# Fitting a nanobody to a strand and an alanine-rich helix

An exposed strand offers backbone hydrogen bonds, but an alanine-rich helix gives side chains little to grip. This site on an anti-sigma factor antagonist from Cellulomonas combined the two, with charged residues nearby, so a binder had to cover a shallow, nonpolar surface while accommodating those charges.

Target sequence: MHRTTSITVQDDGTVTTVRLSGEIDVTTRDAGRRAVAAAAAGGLPVVLDLREVEFIDSSGVAFLLQCHRACTSAGLDCRLRDVPRQAEVVLTVLGLRDVLPVVRDHASAGR

Starting nanobody: QVQLQESGGGLVQPGGSLRLSCAASGTTLISNDVGWYRQAPGKERELVASIIERDNIYYAESVEGRFTISRDNVKNTLYLQMNSLKPEDTAMYYCRDFSTQSWGQGTQVTVSS

The two are predicted to dock like this:
């Protein structure tokens, strides 16, 4: 199975977007932690964009919680964007919908 | 007042190397959170590499293994060593000091045959 994991950090002057793609699991942890630390250092609200995430397991959800905690510890708002259905199911089963806030539906706003 | 000045950009062929420098005044880069961003025409400004809390080093996946961020205590200068350059690395490169939220004015890197 060829899944390419990618993380980018982009800054448009109003938000910092950490864009995740591919598989988000235990292998993402170190690179992702470093990306989020840099994003939080930027001092803007942080958006974790999951549009291109193809798979997330419980380790990946723990990573999202760690990202959220890092941002809120820095006094920054942190929200998920474009959560794929598979991840939404995992978050719902774990009761984490209220802990990891989501921005409004990007498809209807981003057009 | 904090001032950051980048240098070392230029025109280079694919596969070539450049070293960018960011000289700082009014702050001490060794103790600060710092990074390099790039922005290509029509694209968002992207974080390329950063050093947070001394030892938390981030590289964008597109440059990992090819670029190295480092700094020199004596010269108060941040570096980005760029090897194996590709046309997609063409961009304006900016130095940033996160601790003071300061940006440099940028240095152009153009990779073309």
């Amino acid at each position: 199975m060829h899944r390419t994991t990618s993380i980018t950090v982009q800054d448009d002057g109003t938000v910092t977007t950490v864009r995740l793609s591919g598989e988000i699991d235990v292998t993402t942890r170190d690179a992702g932690r470093r990306a989020v630390a840099a994003a939080a250092a930027g001092g803007l609200p942080v958006v974790l964009d999951l549009r291109e995430v193809e798979f997330i397991d419980s380790s990946g959800v723990a990573f999202l919680l760690q990202c959220h905690r890092a941002c809120t510890s820095a006094g920054l708002d942190c929200r998920l964007r474009d959560v794929p259905r598979q991840a939404e199911v995992v978050l719902t089963v774990l009761g984490l919908r209220d802990v990891l806030p989501v921005v409004r539906d990007h498809a209807s706003a981003g057009r | 007042q904090v001032q950051l000045q980048e240098s070392g950009g230029g025109l280079v062929q694919p596969g070539g190397s450049l070293r960018l420098s960011c000289a700082a005044s009014g702050t001490t880069l060794i103790s600060n959170d710092v990074g390099w961003y790039r922005q290509a025409p029509g694209k968002e400004r992207e974080l390329v590499a950063s050093i947070i809390e001394r030892d938390n080093i981030y590289y964008a996946e597109s440059v990992e293994g090819r670029f190295t961020i480092s700094r020199d205590n004596v010269k108060n200068t941040l570096y980005l060593q760029m090897n194996s350059l590709k046309p997609e690395d063409t961009a304006m490169y900016y130095c940033r000091d996160f601790s003071t939220q300061s940006w440099g004015q940028g240095t152009q890197v153009t990779v073309s045959s």

All structures and binding effects here were computed, not measured. Numbering runs sequentially along each chain rather than following an antibody scheme, and residues belong to the binder unless marked as the target's.

Initially, framework residues Arg45 and Leu47 made backbone hydrogen bonds with target Asp11 and Val9, while the CDR2 and CDR3 loops lay against the helix. Each mutant was built from, and compared with, the best design so far, called the incumbent.

## 1. Ile57→Asp/Phe98→Gln

Ile57→Asp/Phe98→Gln ranked far worse than the starting design. In CDR2, Ile57 had only grazed target Arg34, while Phe98 in CDR3 had rested on target Ala41 and Gly42. The mutant had no reliable placement, leaving the cause unresolved.

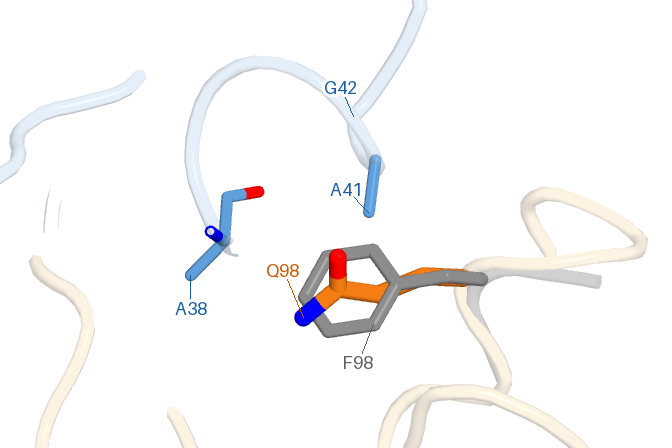
Phe98→Gln is overlaid on the earlier pose near target Ala38, Ala41 and Gly42, with the old side chain gray, the new orange and the target blue. Only one of the repeated predictions is pictured each time, with dashes for its possible hydrogen bonds; the text goes by what most predictions agree on, which may be fewer bonds.

## 2. Asp33→Asn/Asn56→Ser

Asp33→Asn/Asn56→Ser scored above the starting design and became the incumbent. Asn33 in CDR1 brushed target Ala41, whereas the shorter Ser56 mostly withdrew from target Arg34. Gln101 gained a hydrogen bond to the target's Gly42 backbone, and Tyr58 lost one to target Ile7. Removing a charge near the nonpolar helix may have helped, though neither substitution was tested alone.

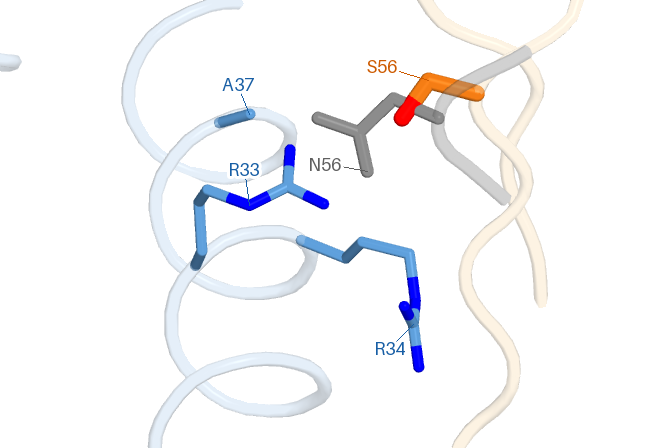
Asn56→Ser is shown beside target Arg33, Arg34 and Ala37.

## 3. Ile52→Asn/Arg54→Gly/Gln101→Arg

Ile52→Asn/Arg54→Gly/Gln101→Arg was computed to be strongly unfavorable, and its docking was uncertain. Ile52 had covered target Ala38, Gln101 had hydrogen-bonded to the backbone of target Ala41 and Gly42, and Arg54 had lacked a consistent partner. A polar residue against alanine, or a poorer fit at the helix end, could have been responsible.

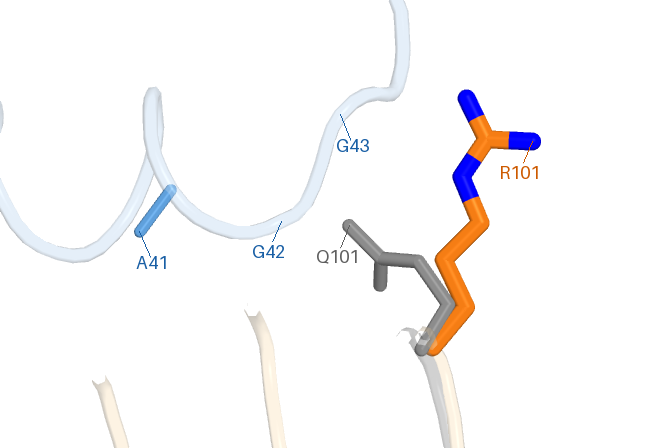
Gln101→Arg is overlaid on the earlier pose near target Ala41, Gly42 and Gly43.

## 4. Asn33→Met/Tyr58→Asn

With Asn33→Met/Tyr58→Asn, the design scored far below the incumbent. No dependable pose emerged. Asn33 had made only marginal contact, but Tyr58 had lain across target Arg34 and Ala35, a surface that a small amide probably could not cover.

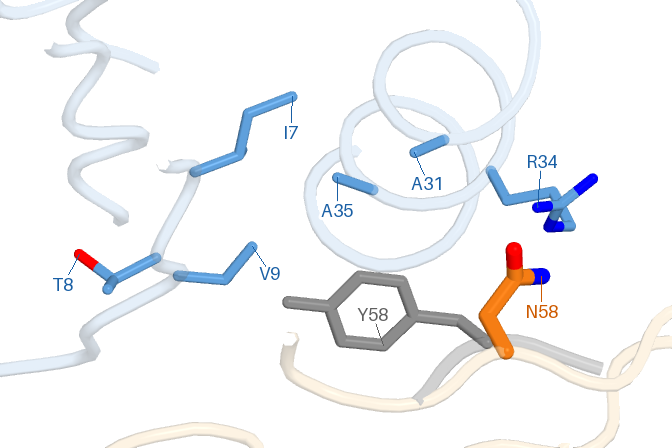
Tyr58→Asn is overlaid on the earlier pose near target Val9, Arg34 and Ala35.

## 5. Arg54→Tyr/Gln101→Gly

Arg54→Tyr/Gln101→Gly was predicted to diminish binding sharply, and the complex could not be modelled with confidence. Arg54 had no lasting contact to lose. Glycine, however, removed the amide side chain with which Gln101 could reach the target's backbone carbonyls, making it the likelier cause.

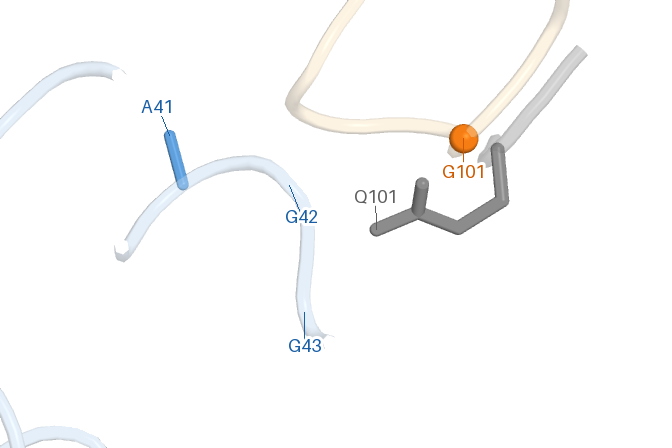
Gln101→Gly is shown with target Ala41, Gly42 and Gly43.

## 6. Tyr58→Ser/Phe98→Met

The Tyr58→Ser/Phe98→Met mutant ranked worse. Ser58 still met target Arg34 but not Ala35, and Met98 kept target Ala41 but not Gly42. Each replacement covered less of the helix than the ring it displaced, which plausibly explained the decline.

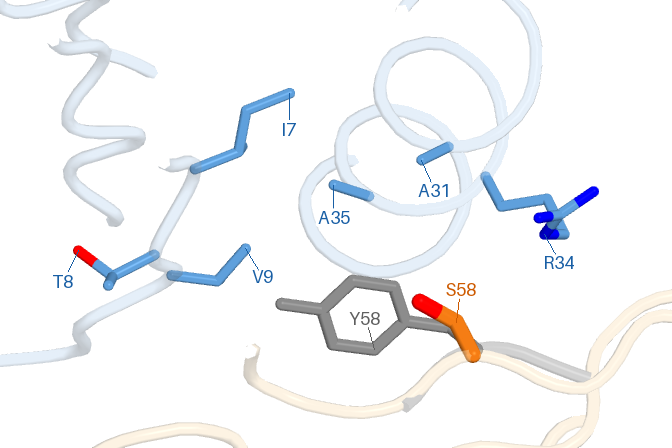
Tyr58→Ser is shown near target Val9, Arg34 and Ala35.

## 7. Ser50→Ile/Tyr58→Ile/Arg96→Lys

Ser50→Ile/Tyr58→Ile/Arg96→Lys ranked far worse, with no trustworthy pose. Ser50 in CDR2 had skimmed target Ala38, and Arg96 in CDR3 had formed a salt bridge with target Asp11 and contacted target Gly42. Branched isoleucines may have crowded position 50 or poorly replaced Tyr58's flat ring, but the effects were inseparable.

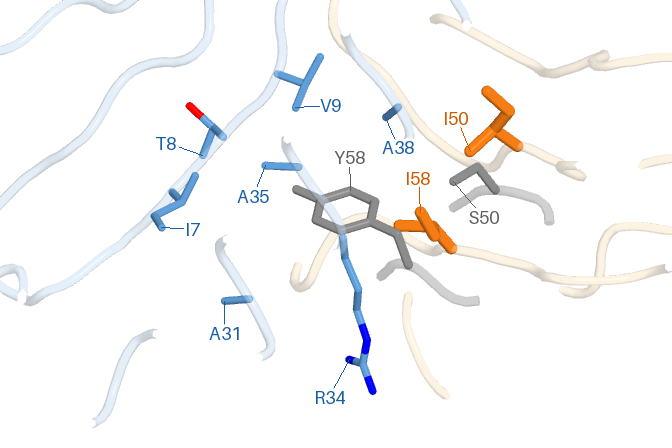
Tyr58→Ile and Ser50→Ile are shown near target Arg34, Ala35 and Ala38.

## 8. Ser50→Gln/Ser56→Thr/Phe98→Leu

Ser50→Gln/Ser56→Thr/Phe98→Leu was predicted to bind more weakly. Gln50 and Tyr58 gained packing against target Ala38, but Thr56 lost touch with target Arg34. Leu98 gave up target Gly42, and Gln101 lost its hydrogen bond to target Ala41. Losses at the helix end may have outweighed gains in its middle.

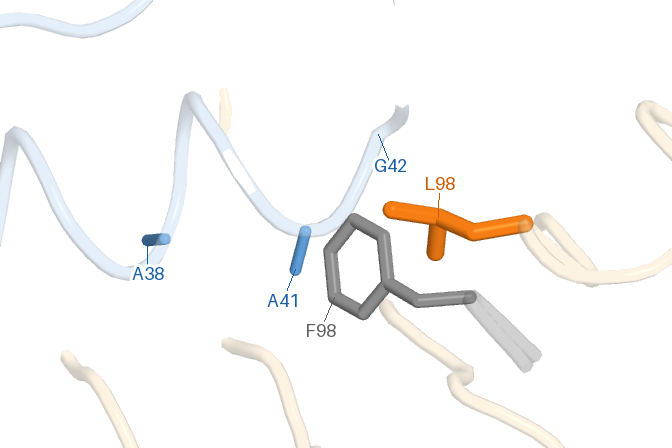
Phe98→Leu is shown beside target Ala38, Ala41 and Gly42.

## 9. Thr28→Ile/Ile30→Arg/Asp55→Thr

Thr28→Ile/Ile30→Arg/Asp55→Thr scored below the incumbent. These CDR1 and CDR2 positions made no sustained target contact before or after. Elsewhere, Glu61 gained a hydrogen bond to target Ser6 while Gln101 lost its bond to target Gly42, so any effect was probably indirect.

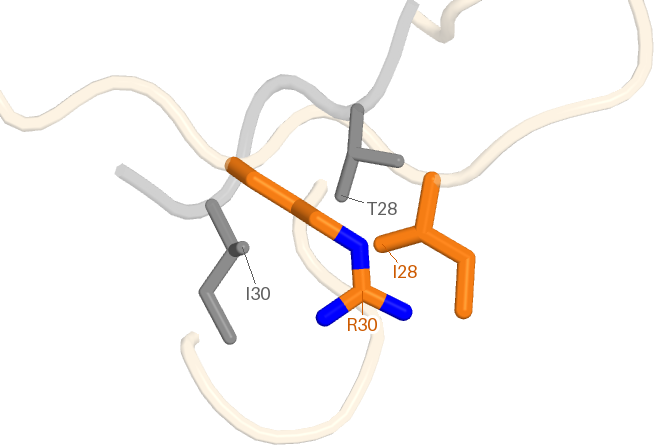
Thr28→Ile and Ile30→Arg are shown, with no target residue close enough to draw.

## 10. Ser50→Gly/Ile57→Tyr

Ser50→Gly/Ile57→Tyr was computed to be very unfavorable. Gly50 lost serine's faint contact with target Ala38, and Tyr57 merely grazed target Arg34, as isoleucine had. These small changes did not explain so large a drop.

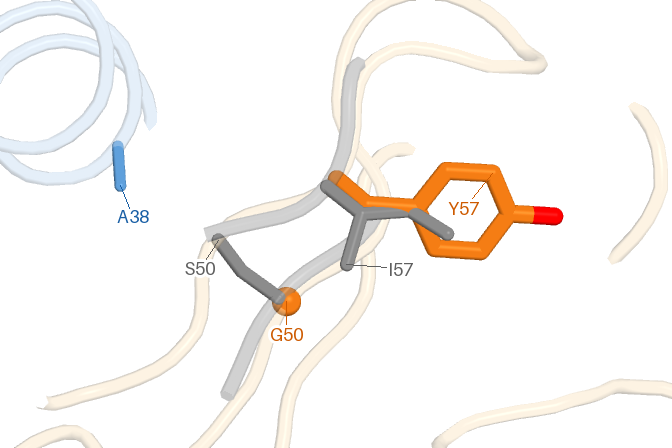
Ile57→Tyr and Ser50→Gly are shown with target Ala38.

## 11. Thr28→Ile/Glu53→Pro/Ser99→Arg

Thr28→Ile/Glu53→Pro/Ser99→Arg scored far below the incumbent. None of these positions engaged the target in either design. Asn33 and Tyr58 gained packing, while Gln101 lost its hydrogen bond to target Ala41. Proline might have strained CDR2, but the contacts offered no clear explanation.

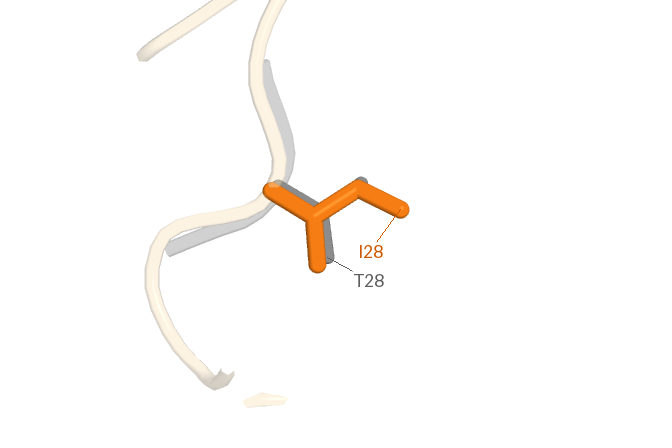
Thr28→Ile is shown with the old binder overlaid on the new pose and no target residue in range.

## 12. Ile52→Val/Ile57→Asp/Arg96→Lys

Ile52→Val/Ile57→Asp/Arg96→Lys ranked better and was carried forward. Val52 packed against target Ala41 instead of Ala38, and Asp57 remained at the fringe of target Arg34. Lys96 preserved the salt bridge with target Asp11 but released target Gly42.

Elsewhere, Asp55 formed a salt bridge with target Arg33, Asn33 settled on target Ala41 and Tyr37 met target Asp11, although Gln101 lost its bond to target Ala41. The smaller side chains may together have let the binder seat more snugly.

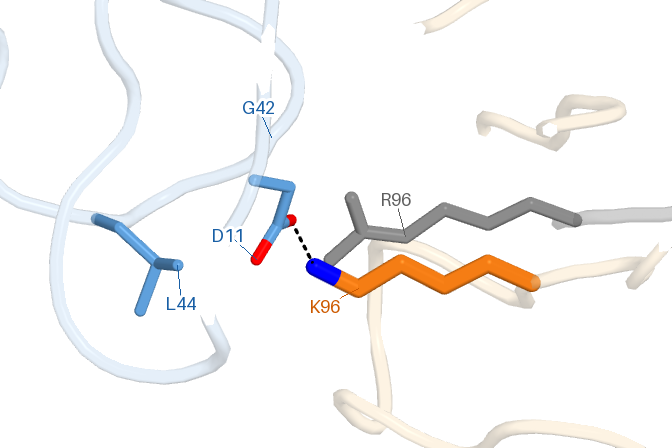
Arg96→Lys is shown with target Asp11, Gly42 and Leu44.

## 13. Ser50→Arg/Tyr58→Asn

Ser50→Arg/Tyr58→Asn was predicted to bind much more weakly than the new incumbent, and its position was poorly defined. Tyr58 had by now spanned target Arg34, Ala35 and Ala38. Losing that ring, or putting a bulky cation where Ser50 had skimmed target Ala38, could each have been costly.

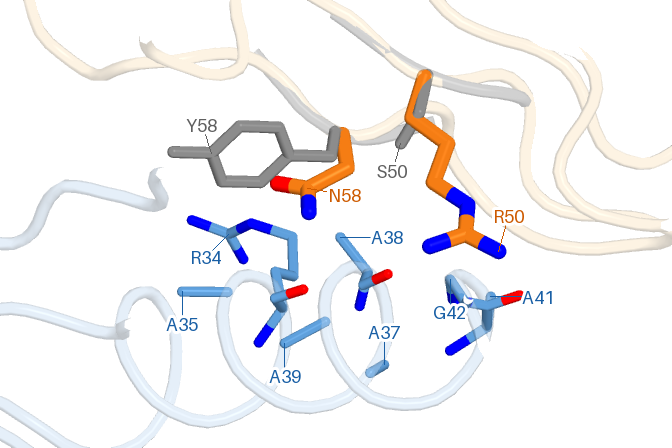
Tyr58→Asn and Ser50→Arg are overlaid on the earlier pose near target Arg34, Ala35 and Ala38.

## 14. Val52→Asn/Lys96→Arg

The Val52→Asn/Lys96→Arg mutant ranked far worse. Arg96 kept the salt bridge with target Asp11 and regained a hydrogen bond to target Gly42, but Asn52 lost valine's contact with target Ala41. The contacts recently gained by Asn33, Tyr37 and Asp55 also vanished. Since earlier incumbents had tolerated Arg96, the polar Asn52 was the stronger suspect.

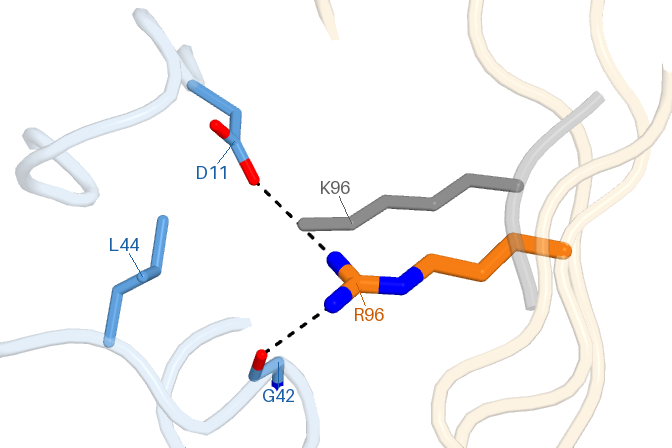
Lys96→Arg is shown with target Asp11, Gly42 and Leu44.

## 15. Val52→Trp/Gln101→Pro

Val52→Trp/Gln101→Pro was predicted to diminish binding greatly, leaving no credible pose. Tryptophan was perhaps too large for valine's place against target Ala41. Proline, which cannot donate a hydrogen bond, replaced a glutamine that had bonded to target Gly42 and leaned on target Leu44.

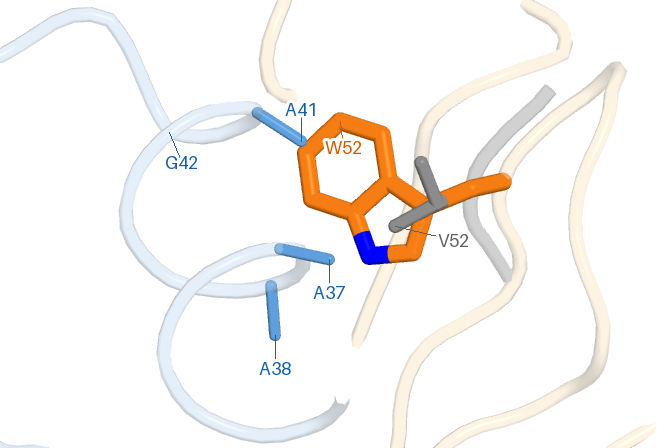
Val52→Trp is overlaid on the earlier pose near target Ala37, Ala38, Ala41 and Gly42.

## 16. Arg54→Gly/Phe98→Gln

Arg54→Gly/Phe98→Gln was predicted to boost binding and became the incumbent. Gln98 covered target Ala41 and Gly42 as phenylalanine had, so no ring was required there. Position 54 stayed out of contact, while Val52 shifted from target Ala41 to Ala38. Removing a positive charge from a loop facing target arginines may have helped. Both substitutions had appeared in much poorer mutants, a reminder that a combination's outcome says little about each member.

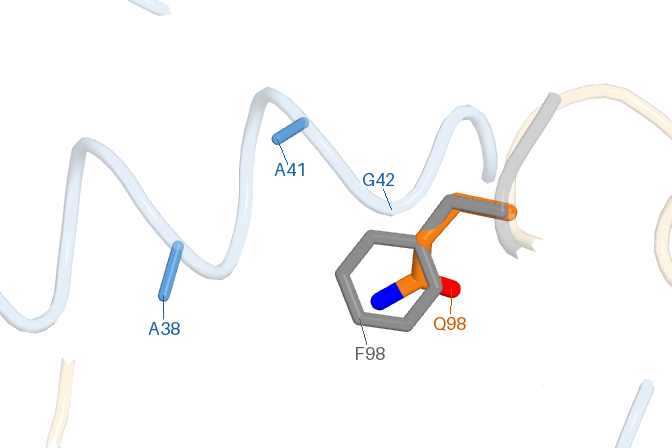
Phe98→Gln is shown beside target Ala38, Ala41 and Gly42.

## The resulting design

Mutant 16 was the best overall, ranking far better than the start with a confidently predicted interface. It carried Asp33→Asn/Ile52→Val/Arg54→Gly/Asn56→Ser/Ile57→Asp/Arg96→Lys/Phe98→Gln.

Final nanobody: QVQLQESGGGLVQPGGSLRLSCAASGTTLISNNVGWYRQAPGKERELVASIVEGDSDYYAESVEGRFTISRDNVKNTLYLQMNSLKPEDTAMYYCKDQSTQSWGQGTQVTVSS

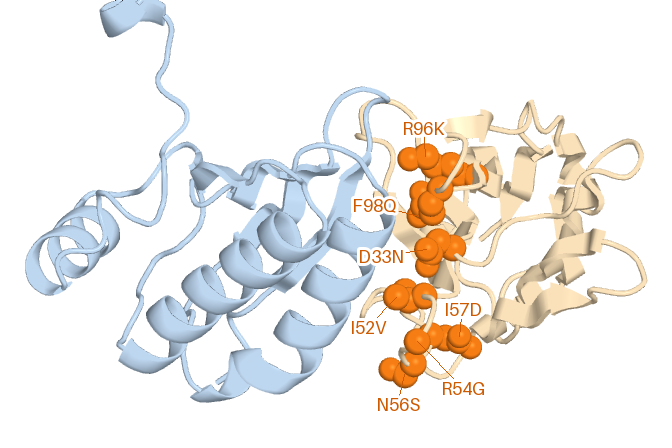
The final complex shows the target in pale blue, the binder in pale orange and side chains that differ from the start as orange spheres.

## What the predictions favored

Along the target's strand, the predictions favored retaining the backbone pairing of Arg45 and Leu47, with a cation at position 96 for target Asp11. Around that pairing, Tyr37 and Trp103 packed against target Asp11, and Glu44 formed a salt bridge with target Arg19.

Along the helix, they favored Tyr58's broad ring across target Arg34, Ala35 and Ala38, a compact hydrophobic residue at 52, and an acid at 55 opposite target Arg33. Toward the helix end, the preferred arrangement had neutral Asn33 on target Ala41, a side chain at 98 covering both target Ala41 and Gly42, and Gln101 hydrogen-bonding to the target's backbone.

The changes to avoid were replacing Ser50, Tyr58 or Gln101, placing asparagine or tryptophan at 52, and using methionine or leucine at 98. Every mutant containing one ranked worse, although each carried other substitutions, so these position-by-position preferences remained inferences.